# A minibinder on the strand edge of a GNAT acetyltransferase

The starting design is an 82-residue minibinder that lays its first strand along an exposed strand of the target, a GNAT family N-acetyltransferase from Actinomycetes.

Target sequence: MRRKRTAGASREPTPARGTLVHVSYDSPAARELTRALHAEQRATYGRADDPEATEPAEFAPPKGAFLVVVRPGGAALACGGWRTAAGATAEIKRMYVSPAARGHGLGSHILAALESDARSHGMTRVILETGVRNLAALALYTRRGYAPIAPYVAGRDPRVNRALGKPLVAGG

Starting design: MTDEDYEKLKEKLGEDYDVKANLLLYHEEDGSLTLALFIEVEDKDGKLYEFEFSLEDVESEDDFDKFDFDEIIDEVLEEVFN

Predicted starting complex, target first:
Amino acid sequence: MRRKRTAGASREPTPARGTLVHVSYDSPAARELTRALHAEQRATYGRADDPEATEPAEFAPPKGAFLVVVRPGGAALACGGWRTAAGATAEIKRMYVSPAARGHGLGSHILAALESDARSHGMTRVILETGVRNLAALALYTRRGYAPIAPYVAGRDPRVNRALGKPLVAGG
Amino acid sequence: MTDEDYEKLKEKLGEDYDVKANLLLYHEEDGSLTLALFIEVEDKDGKLYEFEFSLEDVESEDDFDKFDFDEIIDEVLEEVFN
Repeated sequence: MRRKRTAGASREPTPARGTLVHVSYDSPAARELTRALHAEQRATYGRADDPEATEPAEFAPPKGAFLVVVRPGGAALACGGWRTAAGATAEIKRMYVSPAARGHGLGSHILAALESDARSHGMTRVILETGVRNLAALALYTRRGYAPIAPYVAGRDPRVNRALGKPLVAGG
Repeated sequence: MTDEDYEKLKEKLGEDYDVKANLLLYHEEDGSLTLALFIEVEDKDGKLYEFEFSLEDVESEDDFDKFDFDEIIDEVLEEVFN
């Protein structure tokens, strides 16, 4: 055995390889990943929103999208989606990278693809909520230029949830 | 990017930088395929540099050999060190 002190690191080779696919939110790959996200959130925080309570149409073009990364051979590695919140504001939801695929920048890549897709559909701003204890997600969003914003869901406890946002600038 | 090219990039950046990379095949709406190489470099202060390089109209992920990795490495180094 040649195991190093980097135990817990990703098991995917570098660079990680896969196919980025637009899918229906109720597709098998999306369900697999959103159920894994749900299980992880429950294990970490004791509670999590039921991913299957969201209508698949909310993540359907042109007012939304759901993306998954699958590797050759069909394993689901990562996912994320956007949906229209209000006006030209897109909300990012269901960001998840499987443990075996972490450490390769897949989360950043999927987020960039979601922002690009939302922008191509006329969105001018992106927002999201994440748990204050989800340090990996907070780091990801901060690196991508997200900044704190006022809560947009009534009744949210800021000691539990954090709202973040950034403009989607169509430079030019 | 091969493992060899990835290690070459890491060596040229040095131990003060963390490098992550992934290679994704995109299915375009018109049925064509795009191959995208994403590279993420983080310095010791937490500053992030992100790069995306694309090949359009590829036949499969095996077309990654059509990337000019020496030029990609040079571009990354120029951005990070200049």

Binder residues A21, L23 and L25 pair through their backbones with target A16, G18 and L20. Between them, binder N22, L24 and Y26 reach toward the target helix carrying L106 and H109. The binder's second strand meets that helix through F38 and E40, and its third reaches target R143 and R144.

All structures and binding outcomes here are computed, not measured. Each variant is compared with the reference, the best design up to that point.

## The paired strand

With L23→T + E50→D, the binder is predicted to bind better, and this variant becomes the reference. T23 keeps the backbone hydrogen bonds to target A16 and G18 but gives up leucine's contact with R17, while D50 retains the salt bridge to target R144. Threonine favors strands, which may help, but the two mutations cannot be separated.

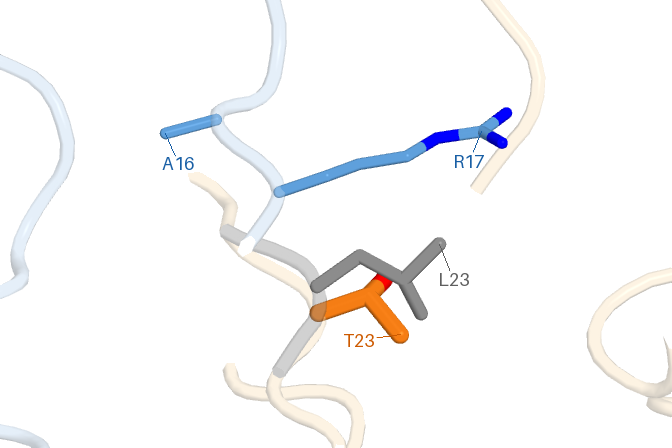
L23→T near target A16 and R17, with the old side chain gray, the new one orange and target residues blue. These views use one predicted model apiece and draw its polar contacts as dashes; the text counts only contacts that most of the models share.

For L24→S, the prediction is much weaker binding, with no reliable placement of the binder. L24 sits among target G18, L20, V69, L106 and H109, a largely hydrophobic pocket between strand and helix. A small polar serine presumably leaves it unfilled.

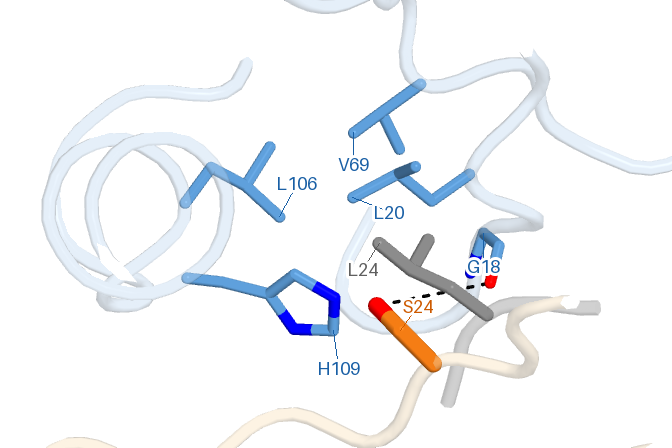
L24→S with target G18, L20, V69, L106 and H109.

As far as predicted binding goes, T23→F is very detrimental. T23 holds target A16 and G18 through its backbone, and with phenylalanine the model finds no convincing pose. Leucine was accommodated here, so the trouble may be the rigid ring.

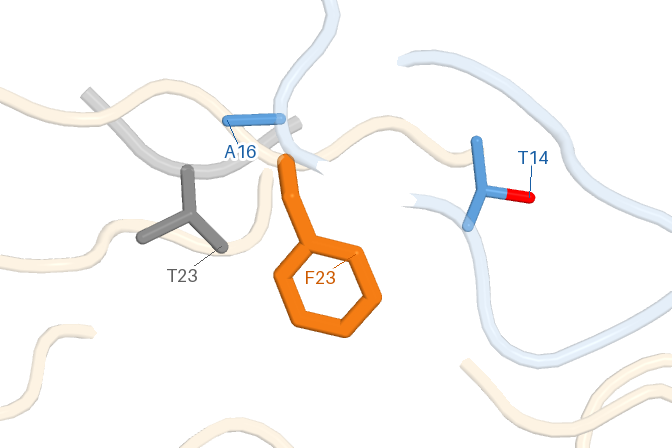
T23→F with target T14 and A16.

If we make N22→W + L24→P, modelled binding falls sharply and the docking becomes uncertain. N22 hydrogen-bonds to the backbone of target H104 and G105 and to H109, an arrangement tryptophan is unlikely to reproduce. Proline lacks a backbone NH and tends to distort strands, so either mutation could be responsible.

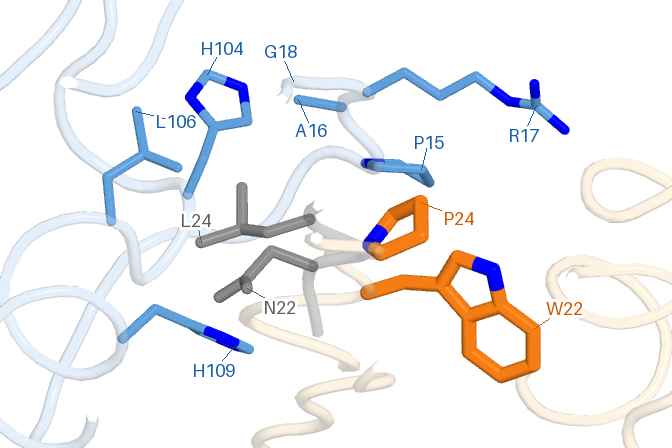
N22→W + L24→P with target P15, A16, R17, G18, H104, L106 and H109.

The call on T23→H is a large loss of predicted binding. Again no dependable pose replaces the pairing with target A16 and G18. Histidine is more polar than phenylalanine yet fares similarly, suggesting that ring shape is the problem.

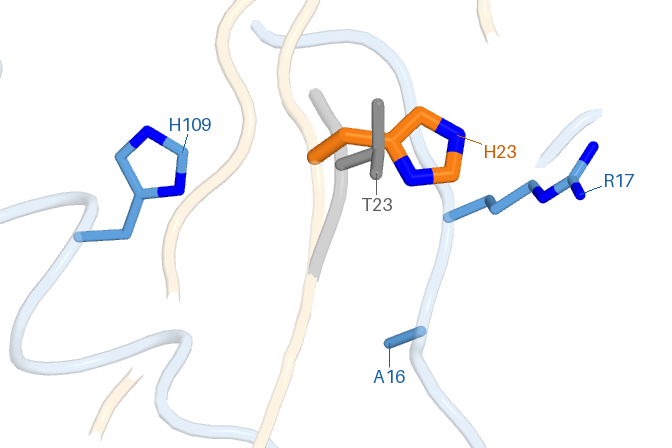
T23→H, laid onto the earlier design's pose, with target A16, R17 and H109.

## The rim and the strand's anchors

E29→T + F64→L is beneficial in the prediction and gives us a new reference. Binder E29 lay near the like-charged target D117, whereas T29 is neutral and rests against target H22. L64 only grazes target R17, which F64 leaned on, and binder L25 loses contact with target T19. Relief of repulsion is a plausible explanation, though neither mutation is tested alone.

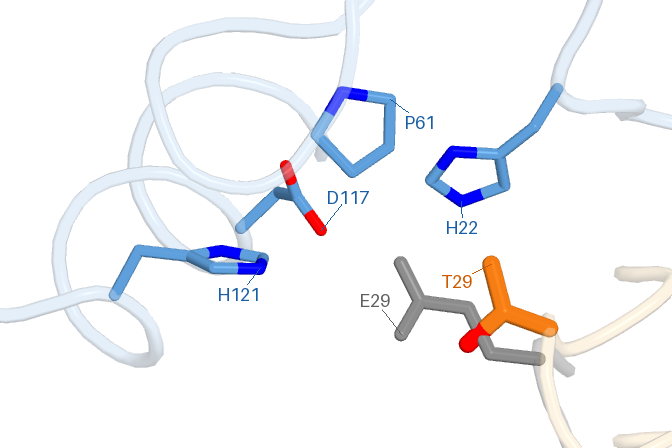
E29→T with target H22, P61, D117 and H121.

With N22→K, the binder is expected to bind far worse, and it cannot be placed with confidence. Asparagine's short amide fits against target A16, L106 and H109 while bonding to the backbone just ahead of the helix. A long, charged lysine probably cannot do both.

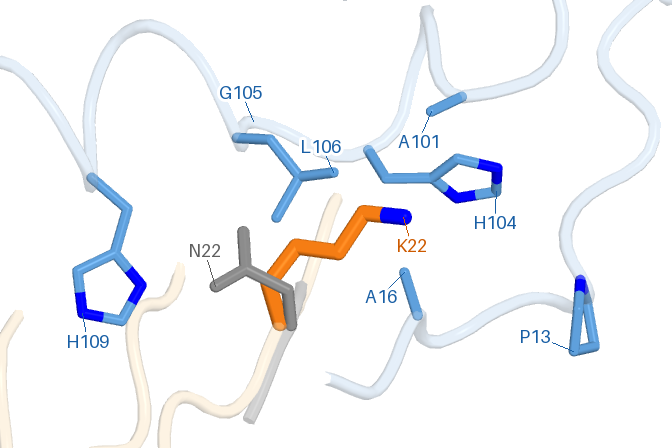
N22→K, laid onto the earlier design's pose, with target P13, A16, A101, H104, G105, L106 and H109.

For L25→Q, computed binding is much weaker, and the binder shifts. Q25 touches target L20, but the backbone bonds from this position to G18 and L20 are gone, as is the one from binder A21 to target A16. New contacts, including a salt bridge from binder D3 to target R17, do not compensate. Leucine may help hold the strand in register.

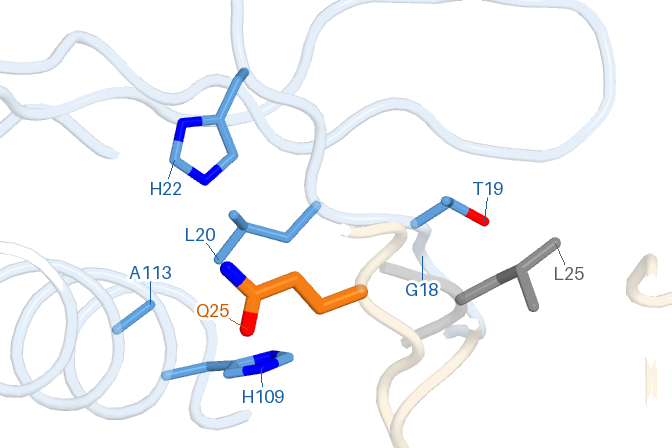
L25→Q with target G18, T19, L20, H22, H109 and A113.

## Around target H109

In terms of predicted binding, K10→Q + F38→L is strongly detrimental and leaves no trustworthy pose. Binder F38 covers target S108 and H109, and leucine offers less surface for that. K10 has no consistent target contact, but we cannot assume its replacement is harmless.

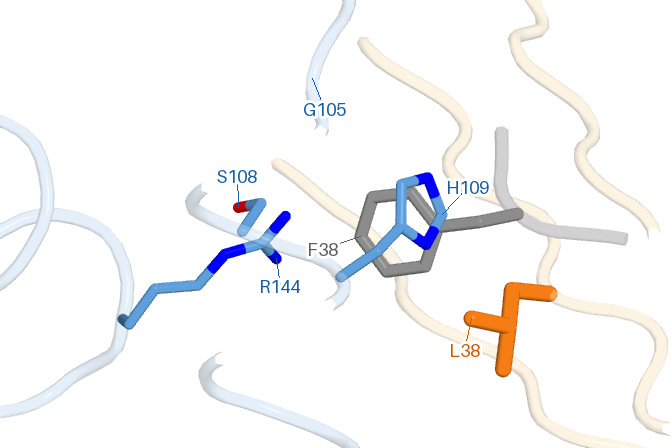
F38→L with target G105, S108, H109 and R144.

If Y26→I is made, the model expects far poorer binding. Tyrosine lies against target L20, H109 and A113 and hydrogen-bonds to H109; isoleucine keeps only L20. The ring's reach and its hydroxyl both seem useful for bridging strand and helix.

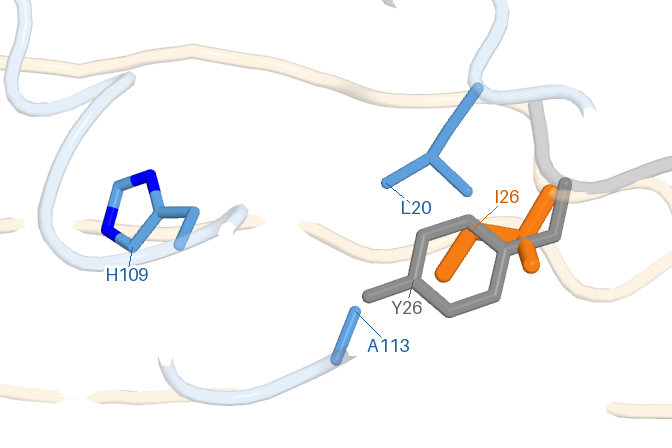
Y26→I with target L20, H109 and A113.

The computed verdict on K10→L is a large weakening. Neither side chain, on the binder's first helix, touches the target consistently. Binder Y26 does trade its packing and hydrogen bond with target H109 for equivalent contacts with H22, but the contacts do not explain how position 10 causes this.

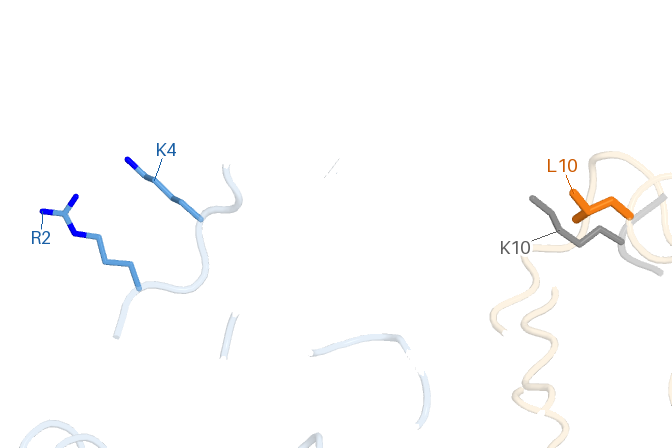
K10→L with target R2 and K4.

N22→E + A36→T is predicted to be very harmful, with no settled pose. Glutamate cannot donate hydrogen bonds as asparagine does, and it brings a charge to the snug site by target H104 and G105. Binder A36 only brushes target H109, but threonine's added bulk could also contribute.

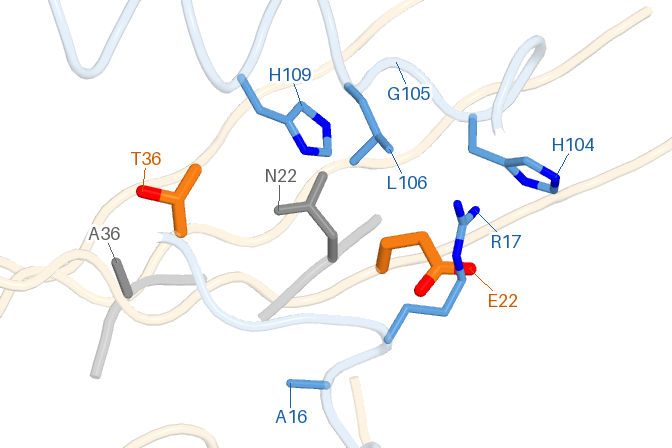
N22→E + A36→T with target A16, R17, H104, G105, L106 and H109.

## The pocket and the helix face

With L24→T + E61→Q, expected binding drops steeply and the placement is unreliable. Threonine is shorter and more polar than leucine, so it probably underfills the pocket at target V69 and L106. Binder E61 scarcely meets target P72, making position 24 the likelier, though unproven, cause.

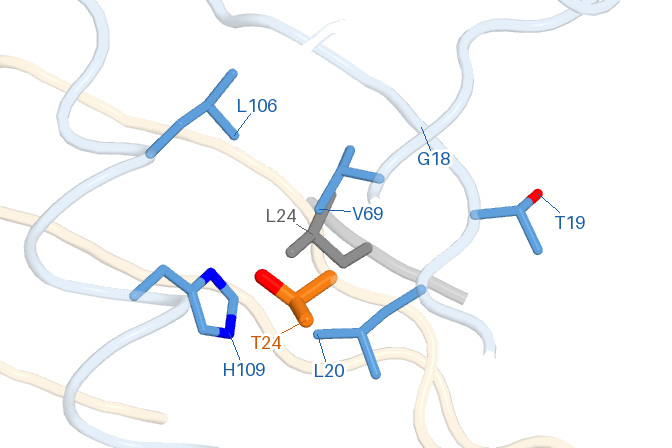
L24→T, laid onto the earlier design's pose, with target G18, T19, L20, V69, L106 and H109.

For F38→W, the prediction is improved binding, and the variant becomes the reference. Tryptophan keeps phenylalanine's contacts with target S108 and H109 and extends to G105, A112 and R144. This mutation stands alone, so the gain is its own, probably because the larger ring covers more of the helix face.

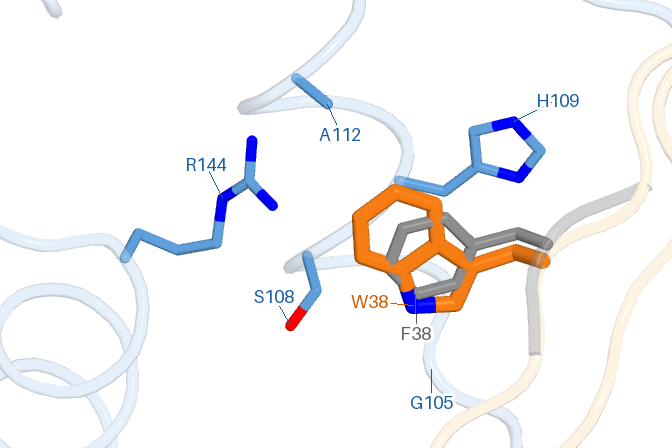
F38→W with target G105, S108, H109, A112 and R144.

As for N22→F + L24→P, it is highly detrimental to modelled binding, and the binder moves. F22 loses asparagine's hydrogen bonds and only skims target T14, while P24 has no lasting contact with the pocket. Binder T23 now bonds to target H104 and H109, suggesting that the strand has slipped.

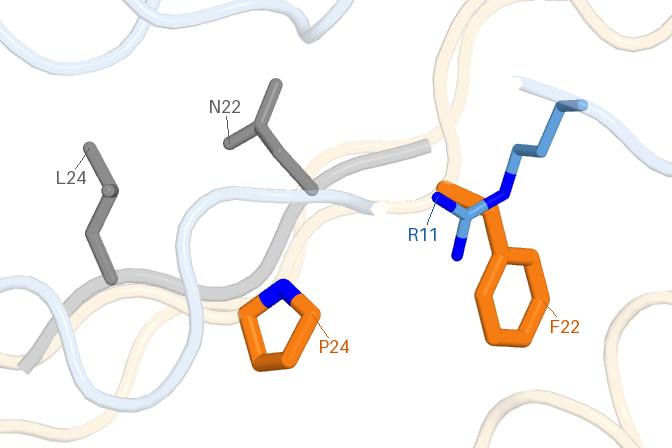
N22→F + L24→P, with the old binder laid onto the new pose and target R11 drawn.

If we introduce L24→H + L48→D, predicted binding is far worse, and no credible pose emerges. Histidine brings a polar ring to the pocket lined by target L20, V69 and L106. Aspartate removes leucine's packing against target R143, although its charge might seem to suit an arginine. The two effects cannot be disentangled.

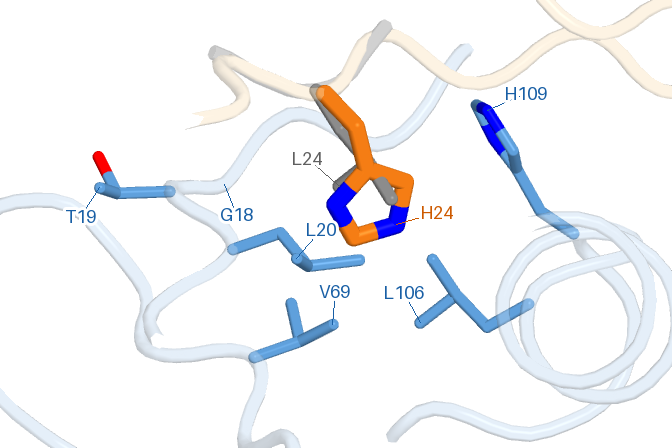
L24→H, laid onto the earlier design's pose, with target G18, T19, L20, V69, L106 and H109.

## What the target asks of a binder

The best design overall carries L23→T + E29→T + F38→W + E50→D + F64→L. It is predicted to bind far better than the start, with a confidently modelled interface.

Final design: MTDEDYEKLKEKLGEDYDVKANTLLYHETDGSLTLALWIEVEDKDGKLYDFEFSLEDVESEDDLDKFDFDEIIDEVLEEVFN

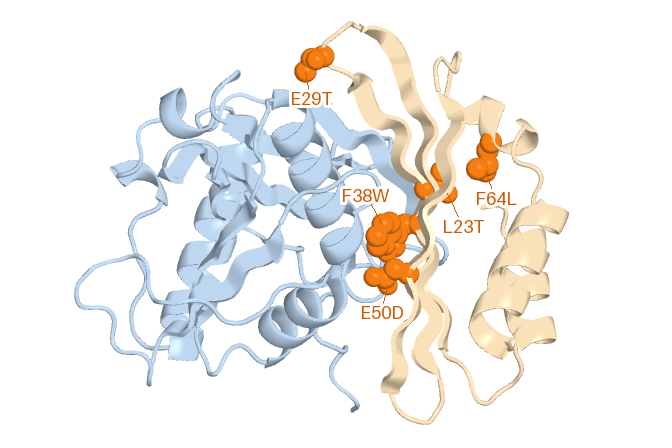
The final complex, target pale blue and binder pale orange, with side chains that differ from the start as orange spheres.

The predictions favor a regular binder strand paired with target A16, G18 and L20, its alternating side chains reaching the helix at H109. Binder N22 supplies a compact hydrogen-bonding amide, L24 fills the hydrophobic pocket, and Y26 both packs against and bonds to target H109. Between them, threonine at 23 and leucine at 25 suit the pairing.

On the helix face, the models prefer a broad aromatic, W38. Binder E40 and D50 form salt bridges in the target's R143–R144 patch, with L48 packed alongside. A neutral residue at binder position 29, near target D117, also appears favorable, though the evidence for positions 29 and 50 comes from paired mutations.

The predictions argue against rings at binder position 23, charged or bulky replacements at 22, polar residues or proline at 24, glutamine at 25 and loss of the tyrosine at 26. They also favor keeping binder K10, even though it makes no steady contact with the target.